The binder covers an exposed β-strand near the C-terminus of its target, together with an adjacent acidic patch and loop, and reaches toward a nearby helix. The target is a phosphatidylglycerol lysyltransferase C-terminal domain-containing protein from the Parcubacteria group, and the binder is a 71-residue minibinder. Every structure and outcome here is computed, and none is confirmed by experiment.

Target sequence: MVDMISWNPDLPGRHFKELRNALSKFNREHQVKVIPTSELDKKDLHDVVDRWFVSRDKDGIVVLPGRYHNMINNNFGGTESSRVMLVDDKSVGFNAGWETPNNSSEWSASIGIHDYSVHDLGVALMYEDLVWIKNAGYKTCDLEGSDPQALRFKTQFFNEFKTYKTYTFYVK

Starting binder: MQLVADVAPYDPDDDPPEGGVRFVFDVEANEDNLMDVLRAAARDVVRKVRKAGPPGFKGYDSYVVRITVRR

Here is the predicted structure of the unmutated complex.
């Protein structure tokens, strides 16, 4: 959980120096465009999922691409926003989420996948999502459950964040 | 306290999917009954998904529920 009101898109200070450098380099080296997923052919969105799967499989990481293919086929139904990033005219990743139920001031950042073969794309895509969330006027953001590696990646964007305990139940 | 419950279908041959249908609600609990309260909440949200959830989330034998406790 992070405070979007106090979050500064300029990423000021020494703590964020490497992050600013990575973002600055990415934007110098690439032509970046962000559009709603509805403006892109579904084939191009499915290709993002396929490239994501190939990269995860190559690294020995087991993932389930079928869910994201189904989301595309359902036109991202149930999301309040879904956006795709184009890098040099190629679709490379997408973000989606919704307003937290019963809290219209909070965003749930539920979906973010990308082509892992593109250097620093994960950083660029996360930054796009945070900027979008802040500009949309949300006061807080739930970055959702994370393993330790994903948590370290997400926390590089913030000085402060709240973590909560999560309990898993299997219900028949 | 506030509970955030994420519900998804569970297939024992696959890893649990990330994300799901989200429920947000308040409960009263203490450290003596917390786990019983959480189990009851998990059963309740699965019942709701089975009855009135999105078409892709109905009809499974099992569900995974992740409950985040916000104090």
């Amino acid at each position: 959980m992070v405070d979007m009101i106090s979050w500064n898109p300029d990423l000021p200070g020494r703590h964020f120096k490497e992050l600013r450098n990575a973002l600055s380099k990415f934007n110098r080296e690439h032509q970046v465009k962000v559009i709603p997923t509805s403006e892109l052919d579904k084939k191009d969105l499915h290709d993002v999922v396929d490239r994501w799967f190939v990269s995860r499989d190559k690294d020995g990481i087991v993932v389930l691409p079928g869910r994201y293919h189904n989301m595309i086929n359902n036109n991202f139904g149930g999301t309040e926003s879904s956006r795709v990033m184009l890098v040099d005219d190629k679709s490379v990743g997408f973000n989606a989420g919704w307003e937290t139920p019963n809290n219209s001031s909070e965003w749930s950042a539920s979906i973010g996948i990308h082509d892992y073969s593109v250097h620093d794309l994960g950083v660029a895509l996360m930054y796009e999502d945070l900027v979008w969330i802040k500009n949309a006027g949300y006061k807080t953001c739930d970055l959702e459950g994370s393993d330790p590696q994903a948590l370290r990646f997400k926390t590089q964007f913030f000085n402060e964040f709240k973590t909560y305990k999560t309990y898993t139940f299997y219900v028949k | 306290m506030q509970l955030v419950a994420d519900v998804a279908p569970y297939d024992p041959d696959d890893d649990p999917p990330e994300g799901g249908v989200r429920f947000v609600f308040d409960v009263e609990a203490n450290e003596d009954n917390l786990m019983d309260v959480l189990r009851a909440a998990a059963r309740d949200v699965v019942r709701k998904v089975r009855k009135a959830g999105p078409p892709g989330f109905k009809g499974y034998d099992s569900y995974v529920v992740r409950i985040t406790v916000r104090r």

Strand 3 of the binder pairs with target K165, Y167, F169 and V171 through backbone hydrogen bonds, while helix 1 covers the side chains of the last three. Binder R22 and R70 form salt bridges to the acidic patch, target E106, D142 and E144. Each variant is made from the running best, initially this design.

The Y10→L, R70→L variant is predicted to bind about as well as the running best. In a binder loop, leucine takes over the tyrosine's contact with target Y170. On strand 3, L70 still rests on target Y164 but gives up the salt bridges to E106 and D142, which suggests that they are dispensable here. Neither substitution is kept.

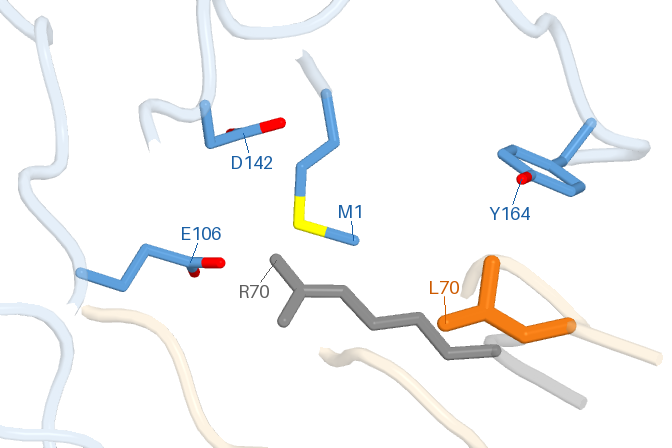
R70→L beside target E106, D142 and Y164, with the old side chain gray, the new one orange and target residues blue. Only one of the repeated predictions is pictured each time, with dashes for its possible hydrogen bonds; the discussion ignores those that don't recur across predictions.

With D15→V, G19→A and G20→S installed, the binder is expected to be equivalent. These loop substitutions exchange glancing contacts with target L64 and R67 for one between binder S20 and target W98. Elsewhere, binder R22 loses its salt bridge to target E144, and binder V24 its packing on target P101. The starting design stays.

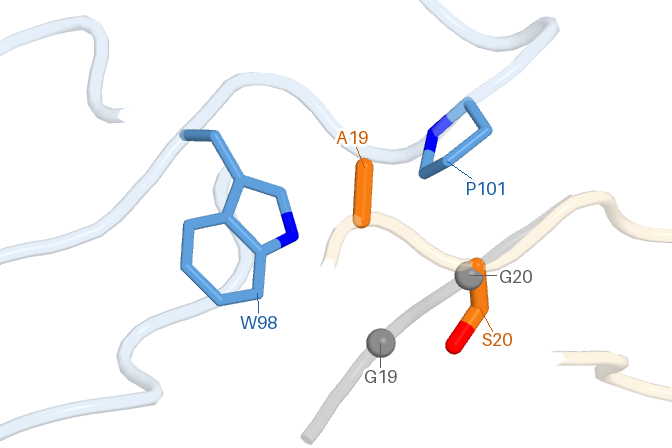
G19→A and G20→S near target W98 and P101, with the old binder laid onto the new pose.

If V69→Y and R70→W are made, the running best remains the better predicted binder. Binder V69 pairs with target K165 and lies against Y167, while binder R70 reaches the acidic patch. The variant cannot be placed reliably on the target, perhaps because two large rings crowd the end of strand 3.

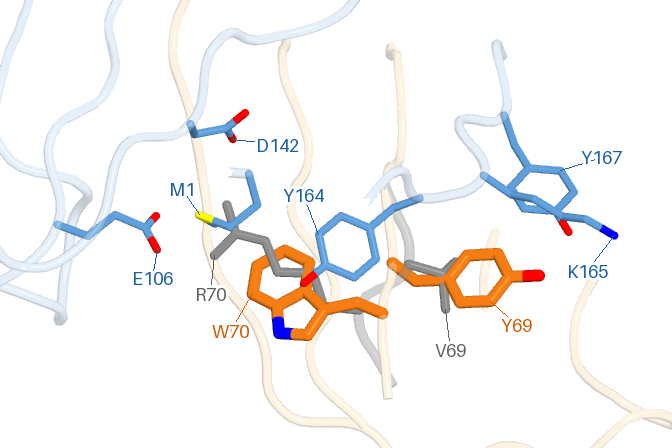
V69→Y and R70→W near target E106, D142, Y164 and Y167, with the variant laid onto the earlier pose.

The E18→N, R22→V variant is judged equivalent in modelled binding and is set aside. Binder E18 only grazes target R67, whereas N18 settles against N70 and M71 of the target helix. On strand 2, V22 retains the contact with target P101 but loses the arginine's bonds to S108, D142 and E144. The gain and loss may offset each other, or both may be minor.

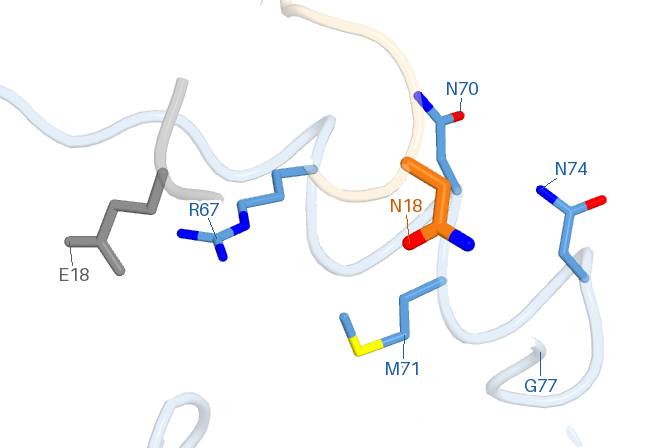
E18→N near target R67, N70 and M71, with the old binder laid onto the new pose.

With G19→Y and M35→S in place, predicted binding is about the same. Binder Y19 reaches from the loop to target I111, but the short serine on helix 1 abandons the methionine's contacts with target Y167 and F169. Binder D6 also approaches the like-charged target E144. New packing may compensate for these costs, and neither substitution is retained.

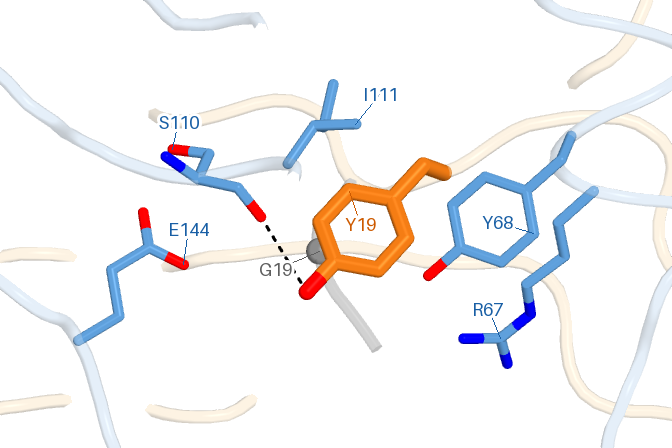
G19→Y near target R67, I111 and E144, with the old binder laid onto the new pose.

If D61→E, R66→F and I67→Q go ahead, the running best is expected to bind better, so it stays. Binder D61 and R66 make only marginal contacts, but I67 pairs with target Y167 and packs against F169. The variant has no dependable binding geometry. A polar glutamine at this hydrophobic site is a plausible cause, though it is not tested alone.

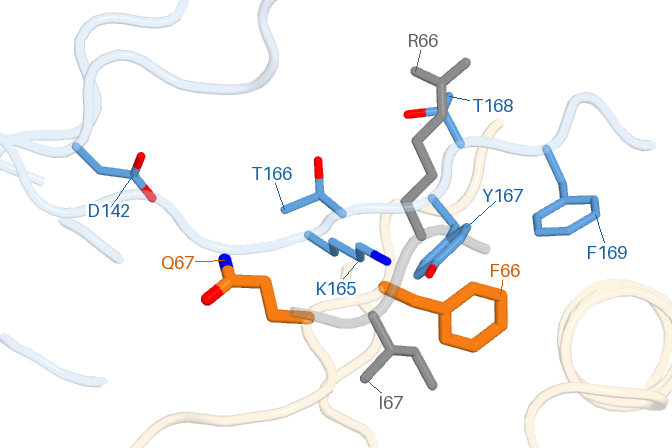
R66→F and I67→Q along target T166, Y167, T168 and F169.

The L38→G, R43→M, V64→P variant is computed to bind worse and is dropped, with its placement uncertain. On helix 1, glycine removes a side chain that covers target Y167 and F169, while binder R43 only brushes target V171. Proline replaces the valine lying on target Y170 and may distort strand 3, just as glycine may loosen the helix.

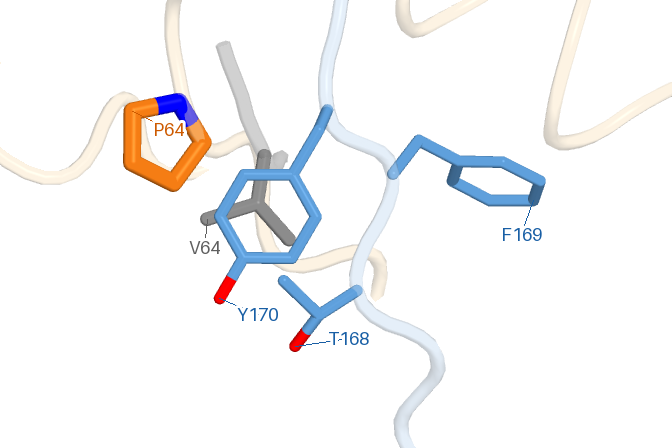
V64→P beside target T168, F169 and Y170.

With A42→M and R70→K installed, the predicted result is an equivalent binder. On helix 1, M42 extends the alanine's contact with target F169 to V171. Binder K70 keeps target E106 and Y164 but loses D142, and binder V24 releases target P101 and N102. The added packing brings no apparent net benefit, and the running best is unchanged.

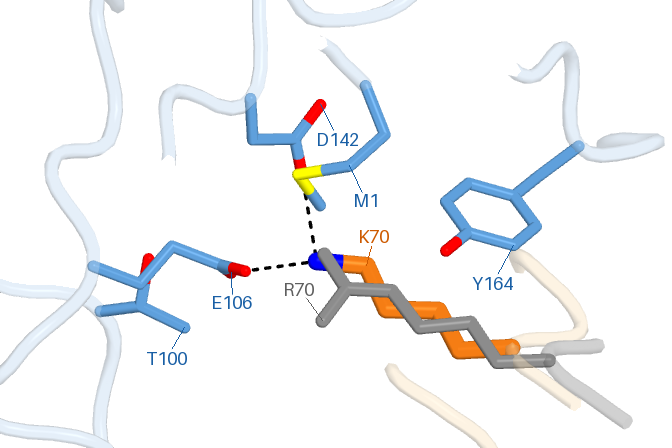
R70→K beside target E106, D142 and Y164.

If D14→G, P17→T and G20→S are introduced, the running best is outperformed in predicted binding, and all three are carried forward. None of the original loop residues holds a steady contact. Afterward, binder S20 merely skims target R67 and W98, and binder D6 sits near the like charge of target E144. These contacts do not explain the gain, although altered loop flexibility might.

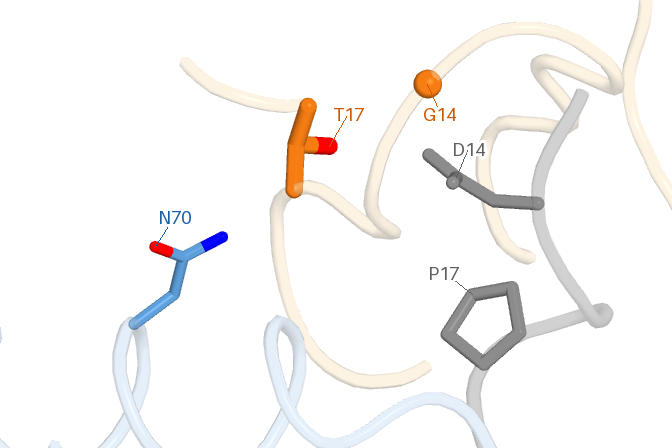
D14→G and P17→T with target N70, the old binder laid onto the new pose.

The R22→I, M35→Q, V69→T variant is predicted to bind worse than the new running best and is discarded. Its position on the target is unresolved. Isoleucine cannot reproduce the arginine's salt bridges, and the other two substitutions put polar groups where the binder meets target Y167. Earlier variants tolerate losses at binder positions 22 and 35, so V69→T or the accumulated changes may be responsible.

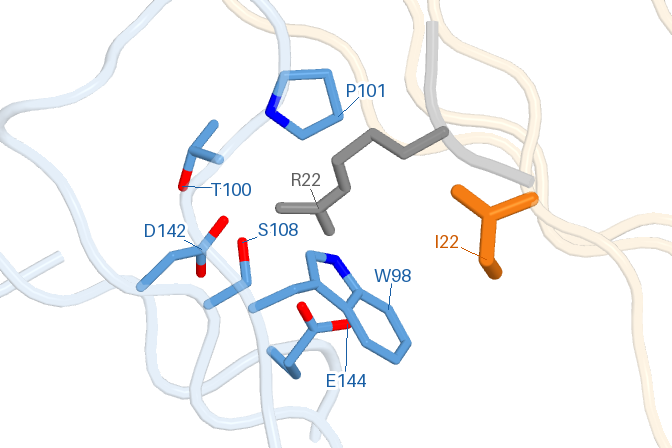
R22→I among target P101, S108, D142 and E144.

With R22→Y, V64→W and T68→I installed, the binder is expected to be inferior, and none is kept. Tyrosine removes a positive charge facing target D142 and E144, tryptophan adds bulk at target Y170, and isoleucine lacks the hydroxyl that can bond to target T166. No reliable complex emerges, and any of the three could contribute.

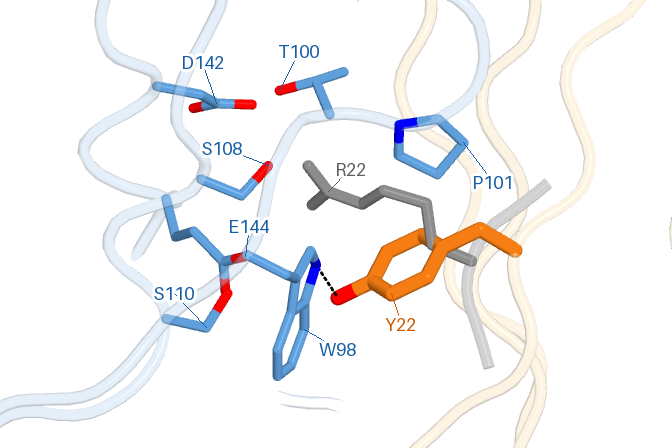
R22→Y among target W98, P101, S108, D142 and E144.

If S20→N, R43→H and R70→M are made, the running best keeps its lead in computed binding. Binder S20 and R43 touch the target only lightly, and the variant's own contacts cannot be established. Methionine forfeits the salt bridges to target E106 and D142, but so does the tolerated leucine of the first variant, so charge loss alone is an unconvincing explanation.

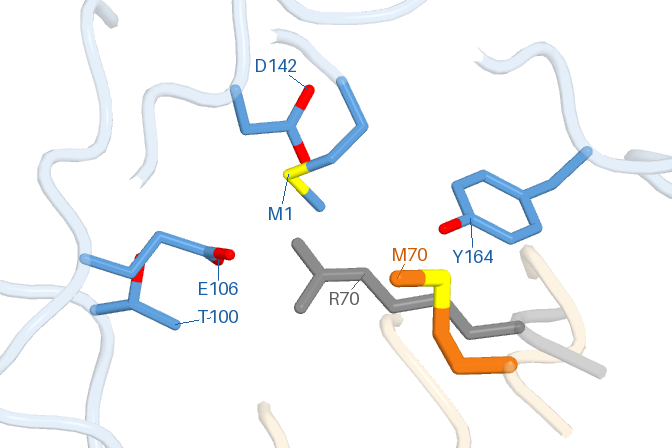
R70→M beside target E106, D142 and Y164.

The E18→L, L34→M, T68→I variant is judged worse in modelled binding and is not adopted. Binder E18 and L34 lie at the fringe of the interface, whereas T68 packs against target Y164 and hydrogen-bonds to T166. Both variants containing T68→I lack a well-defined placement, which suggests a role for the threonine, although each has other substitutions.

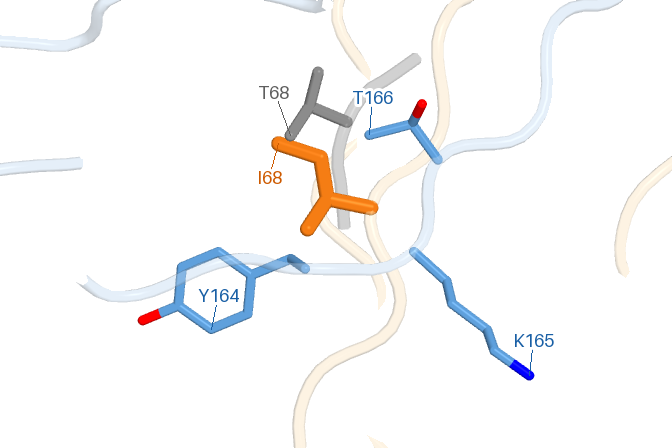
T68→I beside target Y164, K165 and T166.

With E18→A and G19→I in place, the binder is predicted to be superior and becomes the running best. Binder A18 keeps only a faint contact with target R67. Where glycine offers almost nothing, I19 nestles against target R67, M71 and W98, and binder D15 gains a hydrogen bond to the backbone of target G66. Covering this largely nonpolar surface plausibly helps, but the two substitutions are not separated.

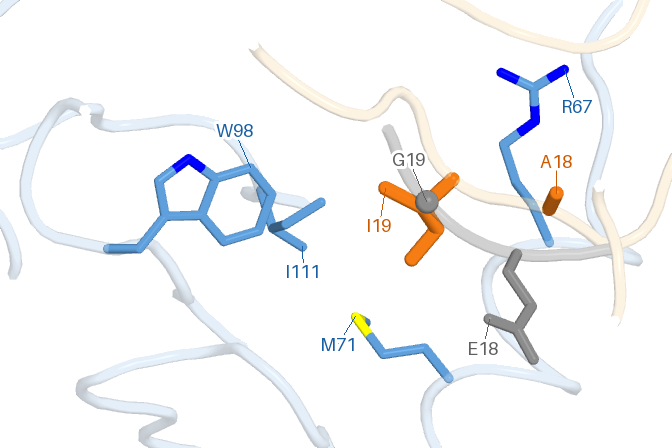
E18→A and G19→I near target R67, M71, W98 and I111.

If E31→D, K51→A and R66→N go ahead, the running best is outperformed by a large margin in predicted binding, and all three are kept. Binder positions 31, in a loop, and 51, on helix 1, have no lasting target contact before or after. On strand 3, N66 replaces the arginine's packing against target T168 with a hydrogen bond. A short amide may suit this threonine better, though the other substitutions could act through the binder's fold.

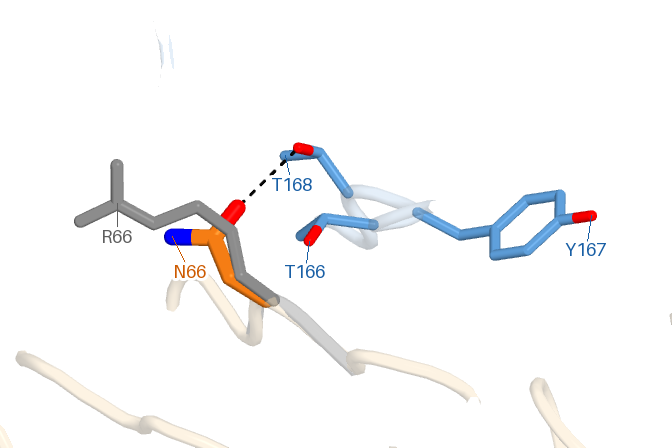
R66→N beside target T166, Y167 and T168.

This last variant is the overall best and is predicted to bind far better than the start. It carries D14→G, P17→T, E18→A, G19→I, G20→S, E31→D, K51→A and R66→N. In its confidently modelled interface, binder T17 also rests on target N70 and forms a backbone hydrogen bond with it.

Final binder: MQLVADVAPYDPDGDPTAISVRFVFDVEANDDNLMDVLRAAARDVVRKVRAAGPPGFKGYDSYVVNITVRR

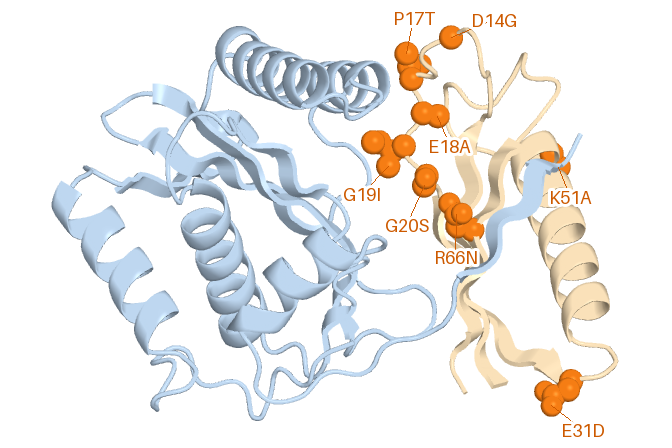
The whole final complex, with the target pale blue, the binder pale orange and side chains that differ from the start as orange spheres.

The predictions favor a binder whose positions 63, 65, 67 and 69 pair with the target's exposed strand, while nonpolar side chains at 38, 42, 46, 64, 67 and 69 cover target Y167, F169, Y170 and V171. They also favor short polar residues at binder 66 and 68, facing target T168 and T166, and a loop with a hydrophobic residue at 19 against target M71 and W98. Binder arginines at 22 and 70 complement the acidic patch, although each is replaceable in some variants. Because the substitutions come in groups, the cautions are inferences: avoid proline or added aromatic bulk in strand 3, glycine at 38, polar residues at 67 and 69, and loss of the hydroxyl at 68.